# A nanobody on the strand surface of a PilZ domain

The binder covers a surface built mostly from β-strands, where hydrophobic side chains lie beside polar and charged ones, with loops at the margins. It belongs to a PilZ domain-containing protein from unclassified Candidatus Omnitrophota. All structures and binding effects described here are computed predictions, not experimental observations.

Target sequence: MIERRKNIRAKKNIPLKLADTAFDIITETVDISSSGVYCRVTRNLVPMSKIEVVLLIPGKDASSPTRKIRCKGVVVRTEPAIIKYADKAHYNIAIFFTDISKKDQKIAEDYVASGNLDPAEIQISQ

Starting nanobody: QVQLVESGGGLVQAGGSLRLSCAASGFTSSIYIMAWYRQAPGKEREWVAAISVTQPVTRYADSVKGRFTISRDNAKNTVYLQMNSLKPEDTAVYYCNVIAEPGRGNFREYWGQGTQVTVSA

The two are predicted to dock like this:
Amino acid sequence: MIERRKNIRAKKNIPLKLADTAFDIITETVDISSSGVYCRVTRNLVPMSKIEVVLLIPGKDASSPTRKIRCKGVVVRTEPAIIKYADKAHYNIAIFFTDISKKDQKIAEDYVASGNLDPAEIQISQ
Amino acid sequence: QVQLVESGGGLVQAGGSLRLSCAASGFTSSIYIMAWYRQAPGKEREWVAAISVTQPVTRYADSVKGRFTISRDNAKNTVYLQMNSLKPEDTAVYYCNVIAEPGRGNFREYWGQGTQVTVSA
């Protein structure tokens, strides 16, 4: 159990596919952590929906290939998003990774750690 | 320290009822989903029922629909499983499961130690 890990997430738009037997959704993350993603979709994915997740993580530099993470996830939160002039309803969803290999989790961890932490969000409370 | 404590298991005759409880303590952040799983001897752990803390959504495995009801106490971090019309095949250790966000952006899954339910013919 890791109780003292800093909670790191990256506000990055990376390619994301969500799928089950009834649908394929191609979208982008709003943010990503080693344990889950936040994204916006036009299908109402209710909490406890089980889904397959594919993420395409950019390589560190031009010589590094894009890395694919494939895992299973569960929707833990869904909220309607109000988007003015949108043709379709939008939903903000949070997904917890429930079946991710150690290798793929490491890729996510390394990506999030190399992403931008907003310096203003690193606050010392004494 | 985070703890999940199940209670309410026991021995009951087929057709009877039991009510399981799971008290969640030590959570300082949002709990999103509370669920029950079960594991019979020699079988894989299987999901039974789940309830969203943030929305009025419940889900049930097909094998328990119409017989089991999951609920929670809004004032407590406690989830219940009312089990009616129990069958011998419901015999298992029942586990409480919680998905929460203990730190910002850090989603985690927590398990209780389980409570035995035995249904005799």
């Amino acid at each position: 159990m890791i109780e003292r890990r800093k909670n790191i997430r990256a506000k990055k738009n990376i390619p994301l596919k969500l799928a089950d037997t009834a649908f394929d959704i191609i979208t982008e993350t709003v943010d990503i952590s080693s344990s889950g993603v936040y994204c916006r979709v036009t299908r109402n994915l209710v909490p406890m929906s089980k889904i397959e997740v594919v993420l395409l993580i950019p390589g560190k530099d031009a010589s590094s290939p894009t890395r694919k993470i494939r895992c299973k996830g569960v929707v833990v939160r869904t909220e309607p998003a109000i988007i003015k002039y949108a043709d379709k309803a939008h939903y903000n969803i949070a997904i917890f990774f429930t079946d991710i290999s150690k290798k793929d989790q490491k890729i996510a961890e390394d990506y999030v750690a190399s992403g931008n932490l907003d310096p203003a969000e690193i606050q010392i409370s004494q | 320290q985070v703890q999940l404590v199940e209670s309410g298991g026991g021995l009951v005759q087929a057709g009877g009822s039991l009510r399981l409880s799971c008290a969640a303590s030590g959570f300082t952040s949002s709990i999103y989903i509370m669920a029950w799983y079960r594991q019979a001897p020699g079988k894989e752990r299987e999901w039974v029922a789940a309830i969203s803390v943030t929305q009025p959504v419940t889900r049930y495995a097909d094998s328990v629909k119409g017989r089991f009801t999951i609920s929670r106490d809004n004032a407590k971090n406690t989830v219940y499983l009312q089990m009616n019309s129990l069958k011998p095949e419901d015999t298992a250790v029942y586990y409480c499961n919680v998905i929460a966000e203990p730190g910002r952006g850090n989603f985690r899954e927590y398990w209780g130690q389980g409570t035995q339910v035995t249904v005799s013919a």

Numbering is sequential along each chain and follows no antibody scheme. At the start, the binder's CDR1 reaches target Met48, Val76 and Arg77, CDR2 covers target Pro47 and Met48, and CDR3 spans from target Ser33 to Phe96. Every swap is made in the binder, and each variant is built on and compared with the running best.

## p.Ile33Gly

Ile33 in CDR1 rests against target Met48 and Val76. With glycine there, predicted affinity decreases, and the swap is dropped. The binder can no longer be placed reliably, perhaps because a hydrophobic support is missing.

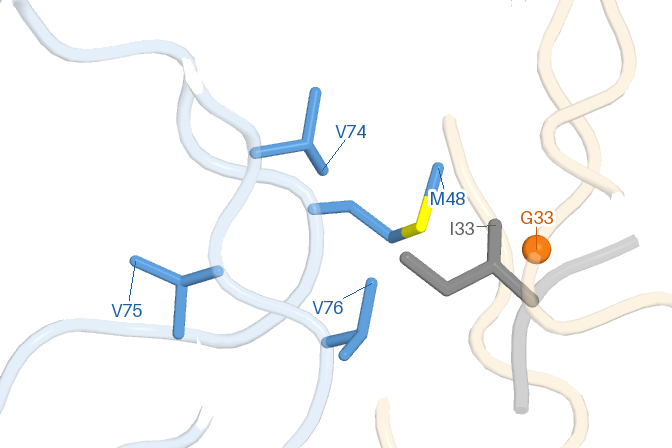
The p.Ile33Gly site with target Met48, Val74, Val75 and Val76; close-ups show old side chains gray, new ones orange and target residues blue. Throughout, dashed lines are the polar contacts of just the one model drawn; the discussion ignores those that don't recur across predictions.

## p.Gly105Tyr

In CDR3, the backbone of Gly105 hydrogen-bonds to target Ser33 and Ser35. Tyrosine is predicted to be tolerated, without gain, and is not kept. It meets target Asp31 and Tyr38 but loses the Ser35 bond, changes that may cancel.

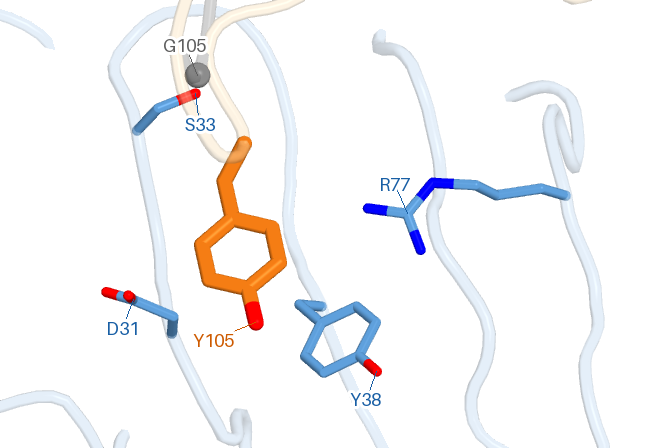
The p.Gly105Tyr site with target Asp31, Ser33, Tyr38 and Arg77.

## p.Ile33Phe + p.Arg108Lys

Binder Ile33 touches target Met48 and Val76, while Arg108 in CDR3 has no lasting partner. The variant scores far below the running best and is discarded. No dependable binding arrangement emerges. The ring may be too bulky, although neither swap is tested alone.

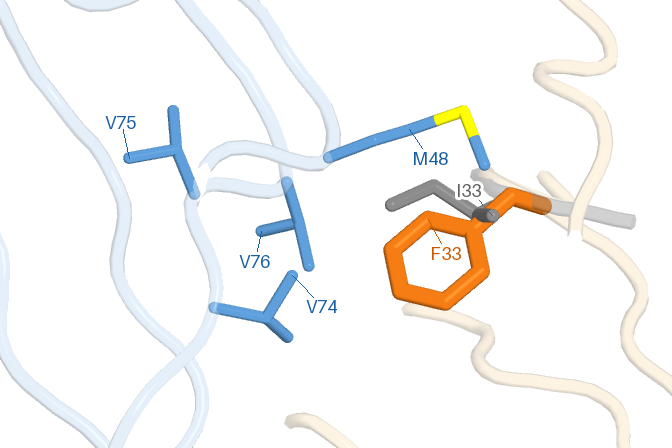
The p.Ile33Phe site with target Met48, Val74, Val75 and Val76.

## p.Phe107Leu

Phe107 in CDR3 lies against target Ser35, Gly36, Val76 and Phe96. Leucine leaves predicted affinity about level, so phenylalanine stays. Leucine preserves the Val76 and Phe96 contacts and a backbone bond to Ser35, suggesting that an aliphatic side chain can serve here.

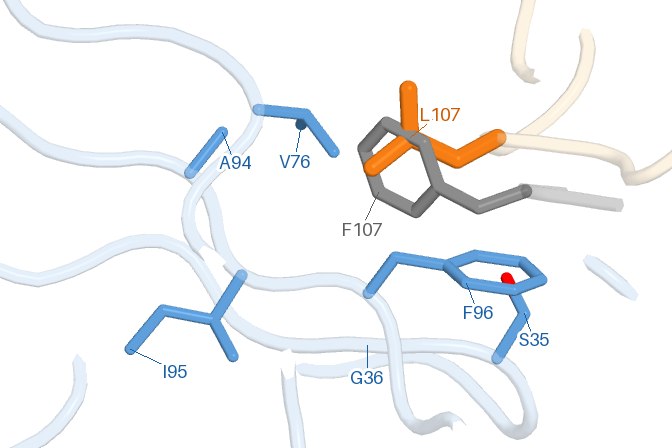
The p.Phe107Leu site with target Ser35, Gly36, Val76 and Phe96.

## p.Arg104Gln

Arg104 in CDR3 sits near another positive charge, target Arg9. The predicted effect of glutamine is neutral, and arginine remains. Glutamine only grazes Arg9, so any repulsion it relieves is probably minor.

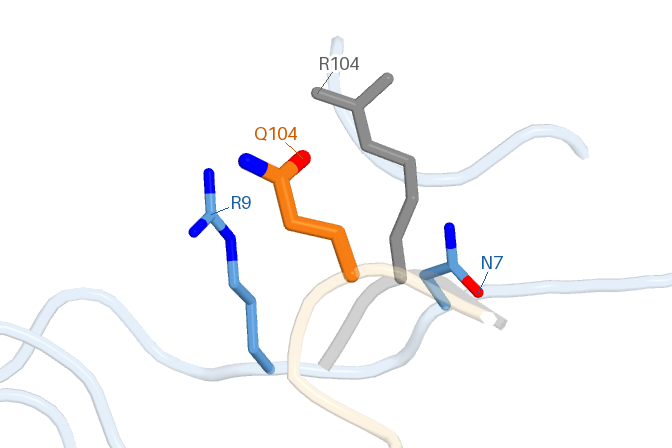
The p.Arg104Gln site with target Asn7 and Arg9.

## p.Gly105Ala

Binder Gly105 offers only backbone bonds, to target Ser33 and Ser35. With alanine, predicted affinity increases greatly, and this becomes the running best. Ala105 keeps the Ser33 bond and nestles against target Asp31, Val37 and Tyr38. Binder Arg104 gains a salt bridge to Asp31 and contact with Tyr38. The methyl group probably fills a small hollow and steadies the loop.

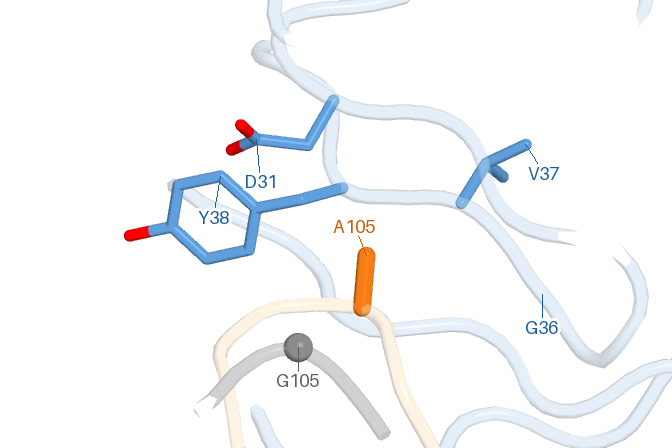
The p.Gly105Ala site with target Asp31, Gly36, Val37 and Tyr38, the old binder overlaid on the new pose.

## p.Phe107Lys

Binder Phe107 now contacts target Ser35, Gly36, Val76, Ala94, Ile95 and Phe96. Lysine is predicted to be severely damaging and is rejected. It finds no stable partner and the binder shifts, plausibly because this largely nonpolar patch cannot compensate a buried charge.

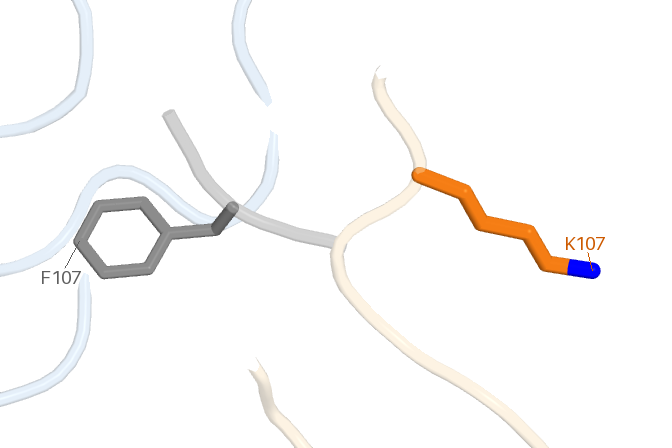
The p.Phe107Lys site, the old binder overlaid on the new pose, with no target residue near enough to draw.

## p.Ile51Lys + p.Ser52Gly

In CDR2, Ile51 just brushes target Met48, and Ser52 leans on target Pro47. This variant is a poorer predicted binder and is set aside. Both new residues only skim Met48. Losing the serine's contact or disturbing the loop's base could be responsible.

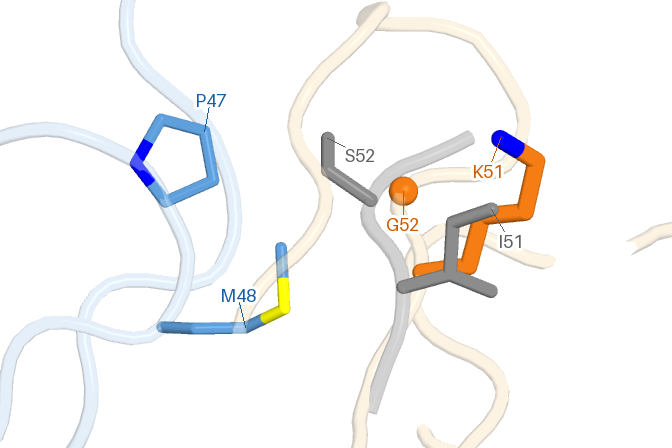
The p.Ile51Lys + p.Ser52Gly sites with target Pro47 and Met48.

## p.Tyr32Leu

Tyr32 in CDR1 lies against target Val76 and Arg77. Leucine scores level with the running best and is not adopted. It touches the same residues, suggesting that the aromatic ring offers nothing special.

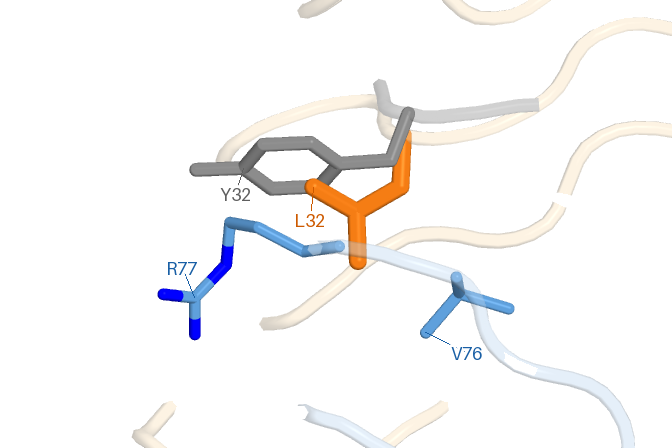
The p.Tyr32Leu site with target Val76 and Arg77.

## p.Glu101Thr + p.Ala105Val

In CDR3, Glu101 forms a salt bridge with target Arg77, while Ala105 meets target Asp31, Val37 and Tyr38. The predicted effect is strongly negative, and both swaps are dropped. Thr101 loses the bridge, whereas Val105 touches more of the target, including Arg9 and Gly36. Lost charge pairing, crowding or both may be to blame.

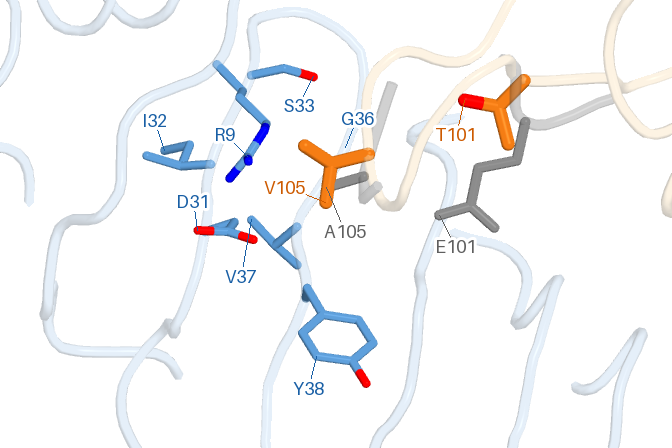
The p.Glu101Thr + p.Ala105Val sites with target Arg9, Asp31, Gly36, Val37 and Tyr38.

## p.Tyr32Gly

Binder Tyr32 still adjoins target Val76 and Arg77. Removing its side chain is predicted to be advantageous, giving a new running best. Gly32 scarcely reaches Val76, so contacts do not explain the gain; added backbone freedom is one possibility.

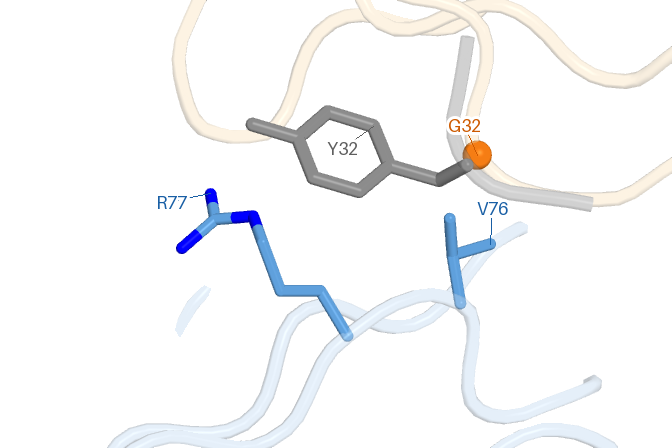
The p.Tyr32Gly site with target Val76 and Arg77.

## p.Tyr110Asp

Tyr110, at the end of CDR3, makes no persistent target contact. Predicted affinity is essentially unchanged with aspartate, and tyrosine is retained. Aspartate also lacks a partner, consistent with a position outside the interface.

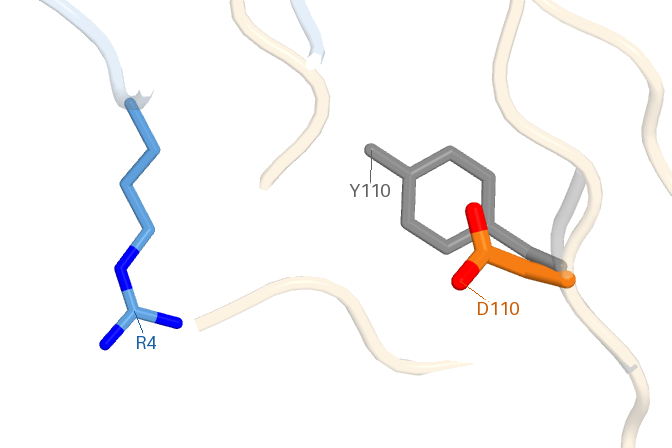
The p.Tyr110Asp site with target Arg4.

## p.Ala105Thr

Binder Ala105 fits against target Asp31, Val37 and Tyr38. Threonine makes a much poorer predicted binder, so alanine stays. The new residue adds contacts with target Ile32 and Gly36, but binder Asn106 loses its hydrogen bond to target Ser33. A β-branched side chain probably strains this snug site.

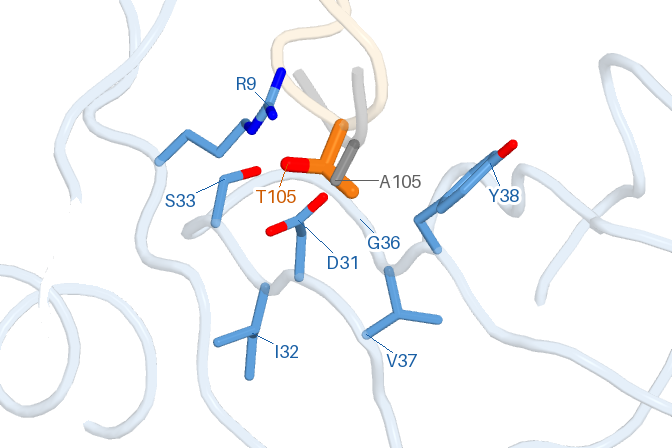
The p.Ala105Thr site with target Asp31, Ile32, Ser33, Gly36, Val37 and Tyr38.

## p.Ile33Val + p.Phe107His

Binder Ile33 spans target Met48 and Val76, and binder Phe107 covers the patch around target Phe96. Predicted affinity decreases sharply, and the pair is discarded. Val33 keeps its partners, while His107 stays on the patch but no longer presses against target Ser35 and Gly36. Histidine's polarity is a plausible cause, though the shorter valine may contribute.

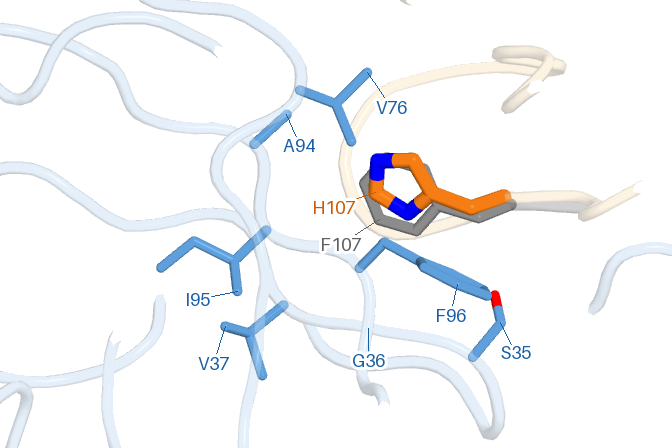
The p.Phe107His site with target Ser35, Gly36, Val76 and Phe96.

## p.Gly103Tyr + p.Asn106Ile

In CDR3, Gly103 has no regular partner, while Asn106 hydrogen-bonds to target Ser33 and the backbone of target Asn7. The variant scores above the running best and replaces it. Ile106 lies along target Asn7, Ile8 and Arg9, Tyr103 grazes Arg9, and binder Arg108 gains a hydrogen bond to Asn7. Broader packing may outweigh the lost bonds, but the credit belongs to the pair.

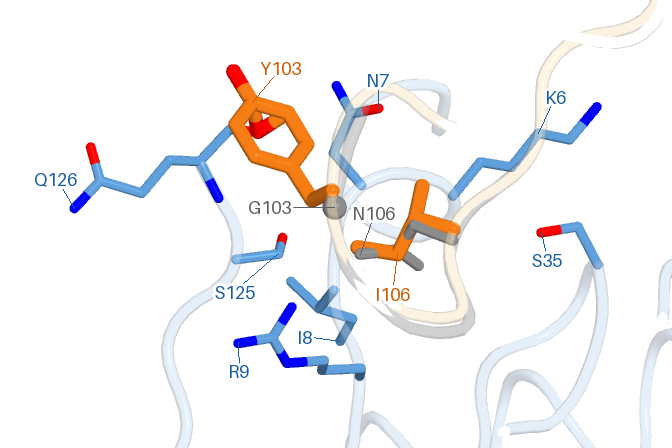
The p.Gly103Tyr + p.Asn106Ile sites with target Lys6, Asn7, Ile8 and Arg9.

## p.Glu101Asp

Binder Glu101 pairs with target Arg77. Shortening it has a negative predicted effect, and glutamate is kept. Asp101 preserves the salt bridge and touches target Val76, but binder Arg104 loses its backbone bond to target Arg9, and binder Ile106 leaves target Ile8. The shorter reach may pull CDR3 out of position.

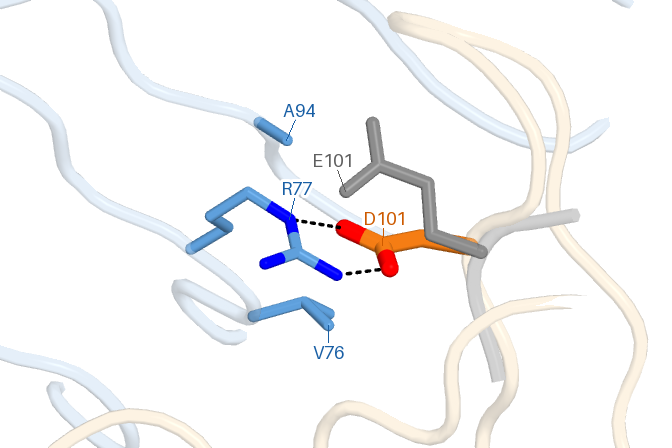
The p.Glu101Asp site with target Val76, Arg77 and Ala94.

## p.Ile51Pro

Binder Ile51 makes only glancing contact with target Met48. Proline is predicted to be damaging and is not carried forward. It has no lasting target contact, and binder Val57 and Arg59 both lose hold of Met48. Proline probably distorts the strand supporting CDR2.

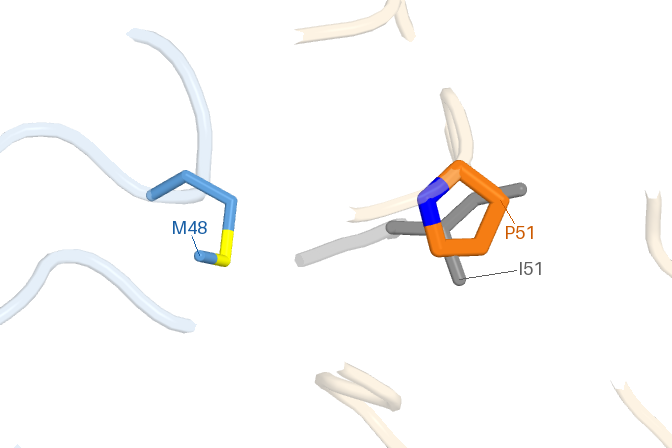
The p.Ile51Pro site with target Met48.

## The resulting design

The best design overall carries p.Tyr32Gly + p.Gly103Tyr + p.Gly105Ala + p.Asn106Ile. It is a far better predicted binder than the starting nanobody, with a confidently modelled interface.

Final sequence: QVQLVESGGGLVQAGGSLRLSCAASGFTSSIGIMAWYRQAPGKEREWVAAISVTQPVTRYADSVKGRFTISRDNAKNTVYLQMNSLKPEDTAVYYCNVIAEPYRAIFREYWGQGTQVTVSA

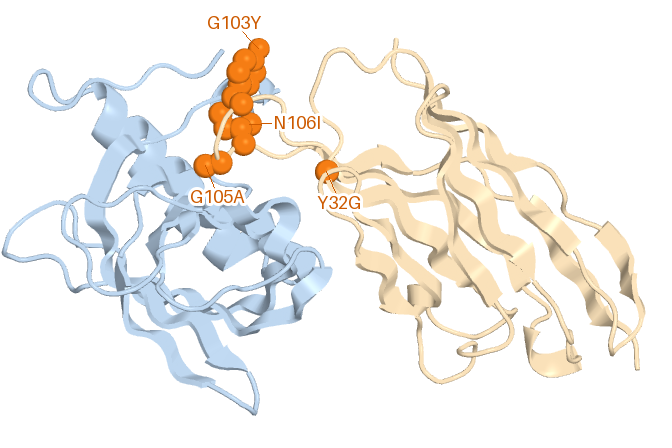
The final complex, with the target pale blue, the binder pale orange and side chains that differ from the start as orange spheres.

## What this target wants from a binder

The predictions favor an interface led by CDR3. Alanine suits binder position 105, against target Asp31, Val37 and Tyr38, far better than glycine or threonine, while tyrosine merely matches glycine. Binder position 107 favors a hydrophobic side chain over target Val76 and Phe96: phenylalanine or, at least in the starting design, leucine. Glutamate is preferred to aspartate at binder position 101, opposite target Arg77. Binder Tyr103 and Ile106 are favored together, beside target Asn7 to Arg9.

Elsewhere, the models favor glycine at binder position 32, retaining binder Ile33 against target Met48 and Val76, and an undisturbed CDR2 over target Pro47 and Met48. In the binder, they argue against lysine at 107, β-branching at 105, glycine at 33 and proline at 51. Extra contacts alone do not ensure higher predicted affinity; the predictions appear to favor side chains that fit without displacing their neighbors.